# Editing a minibinder against a DUF3368 domain-containing protein

The binder covers a mostly helical surface of a DUF3368 domain-containing protein from Acidobacteriota, where leucine, valine and phenylalanine form a hydrophobic patch bordered by charged side chains.

Target sequence: MTVVADSSPLIILAKLGCFDLLNKLYPHLYISAEVHREVVIAGAGLPGASEVAKSQWIEVKHLLHPGDLPAVQQKFGLGVGELSTILLGKELKADAVLLDDYHARKLAKEENLRVRGSIGLLEAFYRRGYLSDLRGVFQQLISHNVYIDRRLLNRRLLALGITPL

Starting minibinder, 82 residues: MPRESREAYDRFFFRLLRLPFPLSPRERRRIEALVARLRAERPDLPDYSIHRKAYVYLARARAAGDDGGDIDPRQVQEALRL

The binder's first helix lies against target V72, F76, L83 and L87, while its third meets target F76, L78, H103, L107, E110 and E111. Every structure here, like every gain or loss in binding, is a computational estimate rather than a measurement. Each variant is compared with the template, the best design so far.

## 1. Y9->F/R15->A

Due to Y9->F/R15->A, the predicted interaction is greatly reinforced. In the first helix, F9 keeps the tyrosine's contacts with target V72 and K75 and adds A71, perhaps fitting this nonpolar surface better without a hydroxyl. A15 gives up arginine's hydrogen bond to the target L64 backbone and only grazes L87. Binder R18 also loses its bond to the target K90 backbone. Neither edit can be credited alone, and both enter the template.

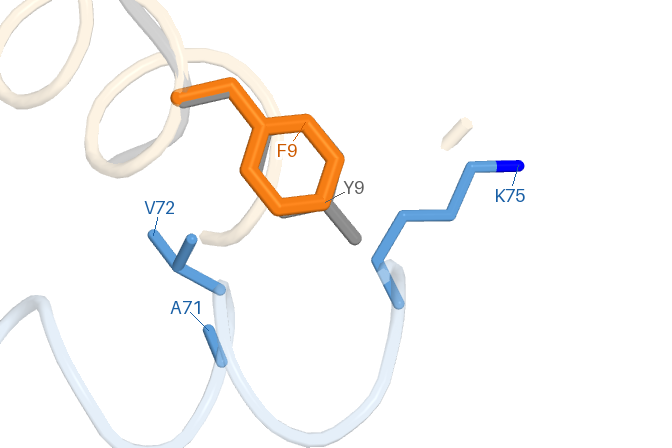
Y9->F, with the old side chain gray, the new one orange, and target A71, V72 and K75 blue. In every panel, a dashed line is a polar contact in that particular model; a bond that most other predictions lack is treated as absent in the text.

## 2. F12->W/L16->I/Y48->D

With F12->W/L16->I/Y48->D in place, predicted binding falls sharply. In the template, F12 rests on target V72, L83 and L87, and L16 on target L87 and E111. Third-helix Y48 lies against target F76, L78 and L107 and hydrogen-bonds to H103. The variant cannot be placed reliably, possibly because aspartate brings charge into a hydrophobic site.

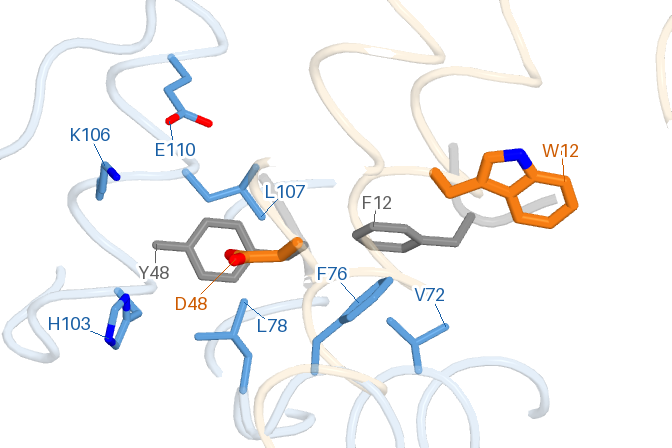
F12->W and Y48->D overlaid on the template pose, near target V72, F76, H103 and L107.

## 3. F9->I/R11->E/R18->K

In summary, F9->I/R11->E/R18->K is a predicted improvement. Branched, nonpolar I9 keeps target V72 and K75 and trades A71 for F76. E11 only brushes target G67 and D68, losing arginine's salt bridge to D68 and contact with H65. Loop residue K18 restores the hydrogen bond to the target K90 backbone.

Elsewhere, binder M1, F12 and P46 gain contacts with target K75, L107 and H103, respectively. The added packing may outweigh the lost salt bridge. All three edits join the template.

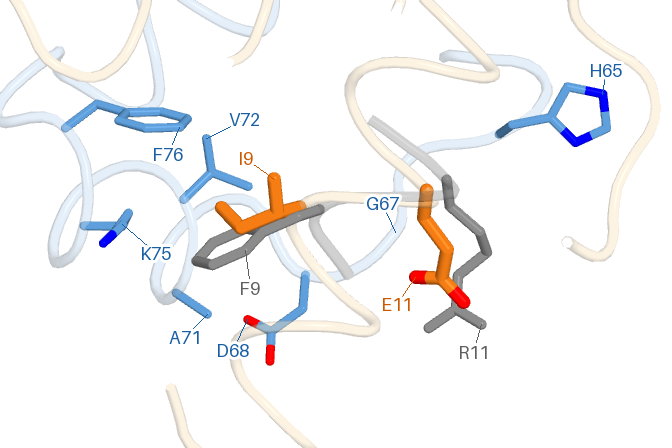
F9->I and R11->E beside target H65, D68, V72, K75 and F76.

## 4. M1->W/K18->Q

For modelled binding, M1->W/K18->Q is highly detrimental. These loop edits replace the methionine lying against target K75 and the lysine bonded to the target K90 backbone. Tryptophan may be too bulky, but without a dependable pose the cause stays open.

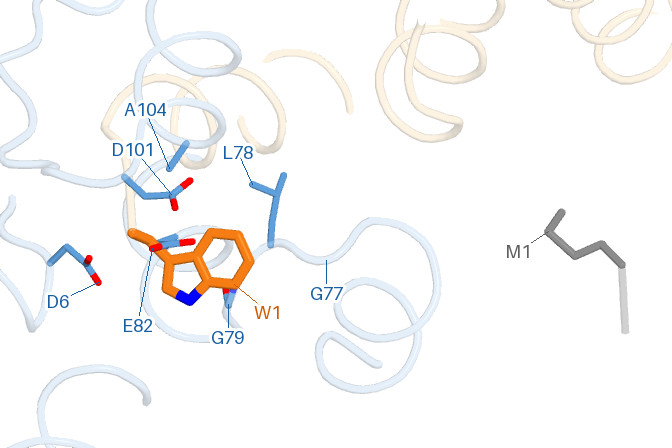
M1->W superimposed on the template pose, with target L78, E82 and D101.

## 5. I9->A/A15->L/S49->K

All told, the I9->A/A15->L/S49->K variant is expected to bind far more weakly. Its placement is uncertain, but alanine is probably too short to cover target V72, K75 and F76 as isoleucine does. The other edits enlarge marginal residues: A15 near target H65 and L87, and third-helix S49 near target E110.

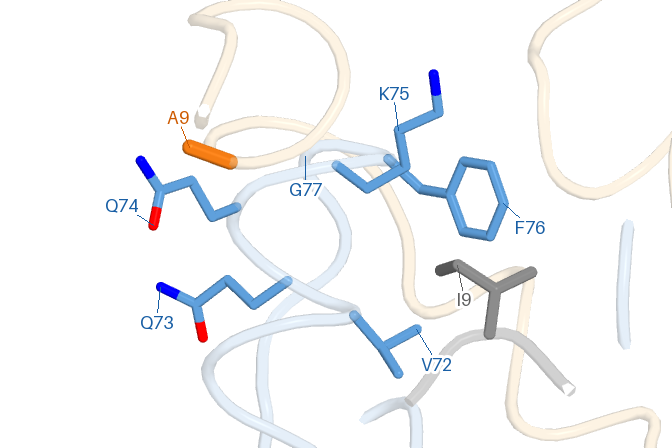
I9->A on the template pose, alongside target V72, K75 and F76.

## 6. F13->M/D47->Y/R52->V

Versus the template, F13->M/D47->Y/R52->V is predicted to be much the weaker binder. Binder F13 and D47 both contact target F76, and D47 forms a salt bridge with target K75. Third-helix R52 hydrogen-bonds to the target E110 backbone and pairs with E111. No trustworthy pose emerges, plausibly because uncharged replacements cannot keep these salt bridges.

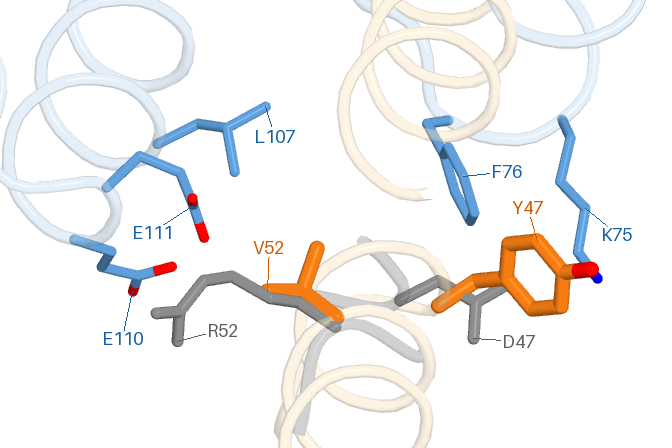
D47->Y and R52->V laid over the template pose, with target K75, F76, E110 and E111.

## 7. F12->R/D47->A

Due to F12->R/D47->A, the computed interaction is badly undermined. The new contacts are unresolved, but arginine would put a charge where F12 nestles among target V72, L83, L87 and L107. Alanine also lacks the carboxylate that pairs with target K75.

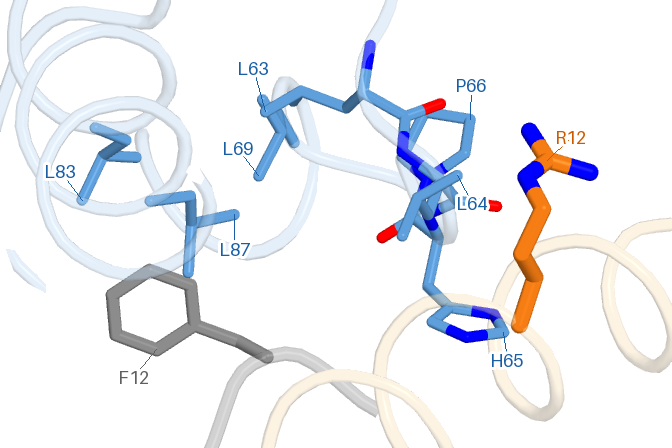
F12->R overlaid on the template pose, near target H65, L69, L83 and L87.

## 8. H51->Q/R52->T

With H51->Q/R52->T in place, expected binding drops steeply. The third helix loses the histidine ring that leans on target F76, and threonine is probably too short to replace arginine at target E110 and E111. There is no reliable pose to check either idea.

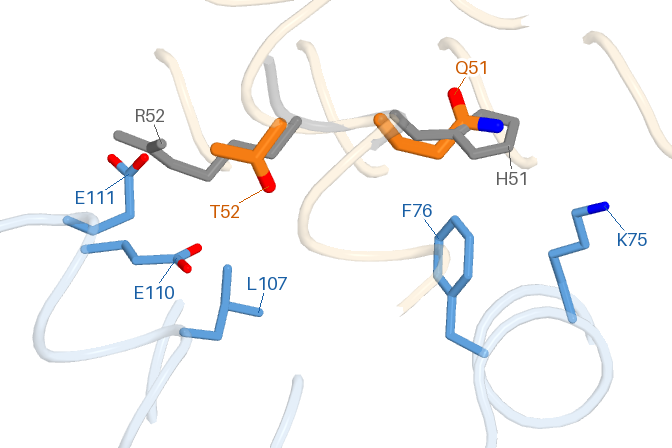
H51->Q and R52->T on the template pose, beside target F76, E110 and E111.

## 9. A8->L/F12->W/H51->V

A8->L/F12->W/H51->V amounts to a large predicted setback. Template A8 only skims target D68, A71 and V72, so enlarging it together with F12 could crowd the first helix against the target. Valine also removes the H51 ring from target F76. How this variant would sit is unclear.

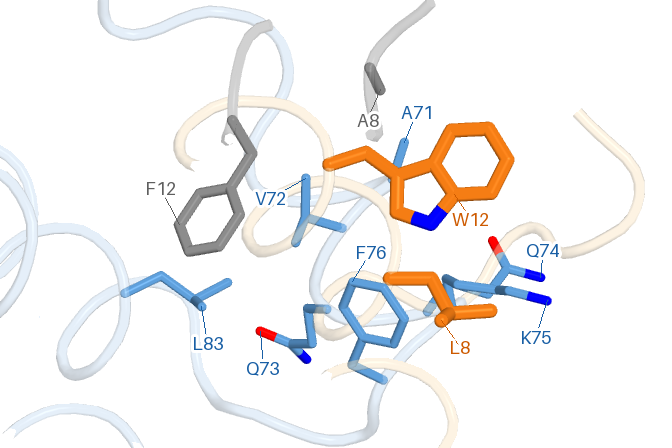
A8->L and F12->W superimposed on the template pose, with target A71, V72, F76 and L83.

## 10. A8->S/L16->Y/R52->Q

For binding to the target, A8->S/L16->Y/R52->Q is predicted to be very harmful, and no convincing complex emerges. Serine adds polarity at the interface edge, and tyrosine may not fit leucine's place against target L87 and E111. Glutamine can donate hydrogen bonds but lacks arginine's charge for target E111.

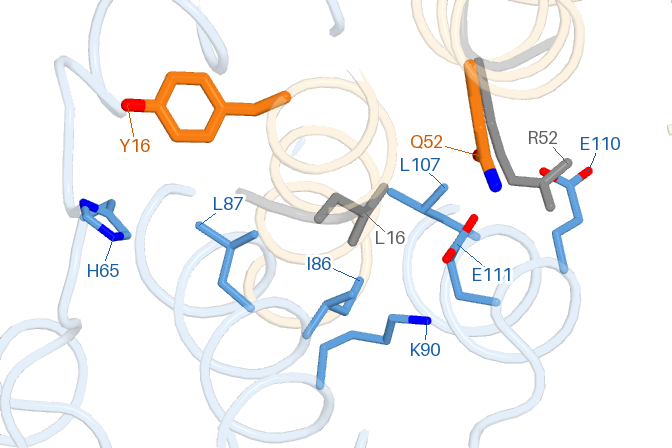
L16->Y and R52->Q laid over the template pose, near target L87, K90, E110 and E111.

## 11. H51->F/R52->N

Overall, the H51->F/R52->N variant binds far more weakly in the prediction. Phenylalanine could in principle replace histidine against target F76, whereas short, neutral asparagine cannot form a salt bridge with target E111. That casts suspicion on R52->N, though the edits are not separated and the pose is uncertain.

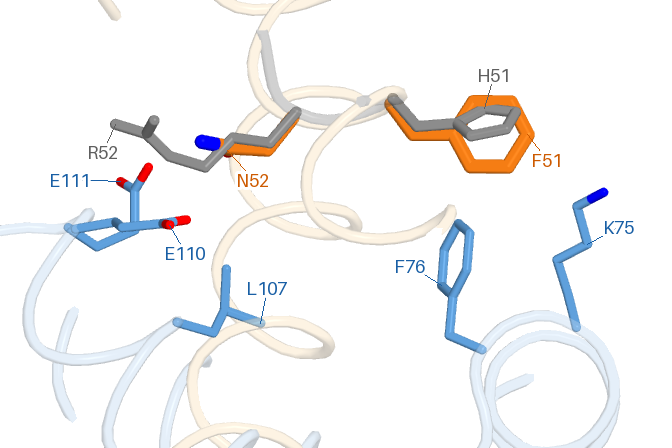
H51->F and R52->N on the template pose, with target F76, E110 and E111.

## 12. Y55->H/L82->Q

Compared with the template, Y55->H/L82->Q is expected to be a much weaker binder. Neither position, in the third helix and at the binder's C-terminus, touches the target consistently before or after. Binder P46 loses contact with target H103, but this hardly explains so large a drop. An effect on the binder's own fold is possible.

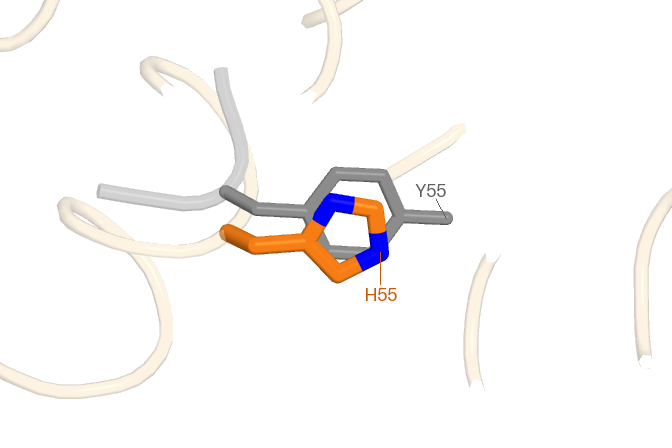
Y55->H, with no target residue near enough to draw.

## 13. I9->Q/E11->Q/Y48->H

Due to I9->Q/E11->Q/Y48->H, the modelled interaction is severely weakened, leaving no well-defined pose. Q9 brings a polar amide to the site by target V72 and F76, and H48 offers a smaller ring to target F76, L78 and L107. Both may cost hydrophobic packing, while E11 has little contact to lose.

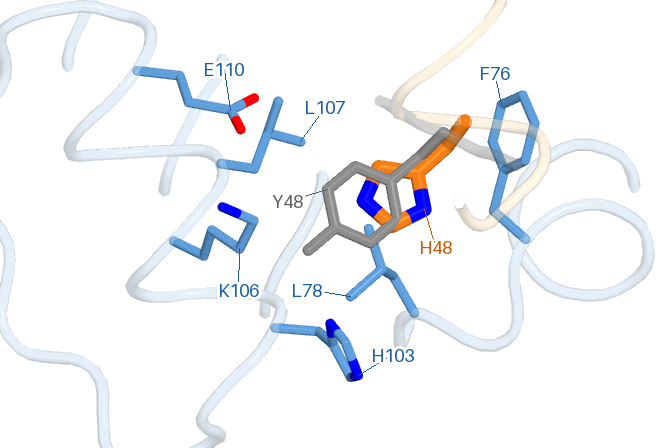
Y48->H overlaid on the template pose, among target F76, L78, H103 and L107.

## 14. M1->Y/A15->L

With M1->Y/A15->L in place, computed binding falls a long way. The binder shifts on the target: Y1 does not keep methionine's contact with target K75, and L15 loses even alanine's light touch on target H65 and L87. Neither finds a lasting partner, suggesting that the added bulk suits the template pose poorly.

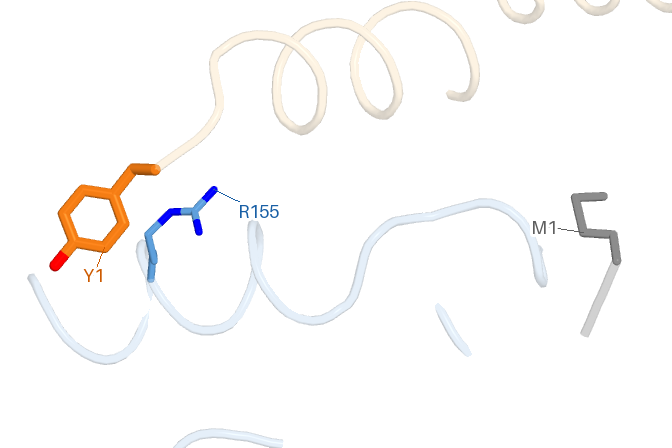
M1->Y near target R155, with the old binder laid onto the new pose.

## 15. E11->M/A15->V/R52->Q

In summary, E11->M/A15->V/R52->Q is a major predicted setback. Methionine and valine add hydrophobic surface at peripheral positions near target D68 and H65, while glutamine removes the charge facing target E111. The lost salt bridge is a plausible cause, but the new contacts cannot be established.

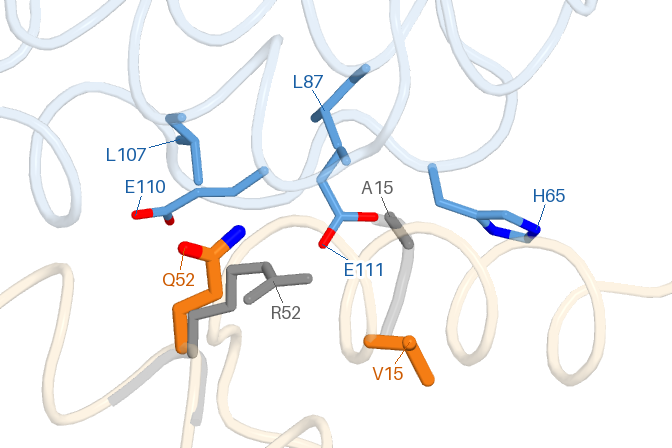
A15->V and R52->Q on the template pose, beside target H65, L87, E110 and E111.

## What this target wants from a binder

The best design is variant 3, which carries Y9->I/R11->E/R15->A/R18->K relative to the start and is predicted to bind far better, with a confidently modelled interface.

Final sequence: MPRESREAIDEFFFALLKLPFPLSPRERRRIEALVARLRAERPDLPDYSIHRKAYVYLARARAAGDDGGDIDPRQVQEALRL

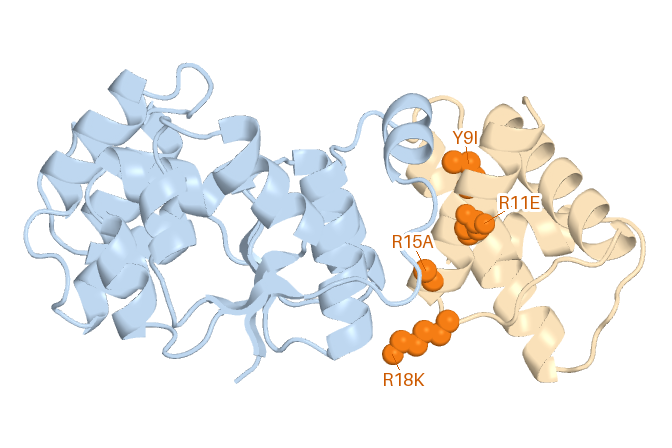
The final complex, with the target pale blue, the binder pale orange, and side chains that differ from the start as orange spheres.

The predictions favor a hydrophobic face on the first helix, with aliphatic I9 and L16 and aromatic F12 and F13 covering target V72, F76, L83 and L87. On the third helix, they favor the rings of Y48 and H51 against target F76, with Y48 also hydrogen-bonding to target H103. Complementary charges border this core: binder D47 meets target K75, and binder R52 meets target E111. At the margins, the best design has a flexible M1, a small A15, and K18 bonded to the target backbone.

The predictions disfavor charged or larger residues at binder position 12, small or polar replacements for I9 and Y48, added bulk at 1 and 15, and loss of arginine at 52. Even positions without steady target contacts, such as 55 and 82, are not necessarily free to change. Because every variant combines edits, these preferences for individual positions remain inferences.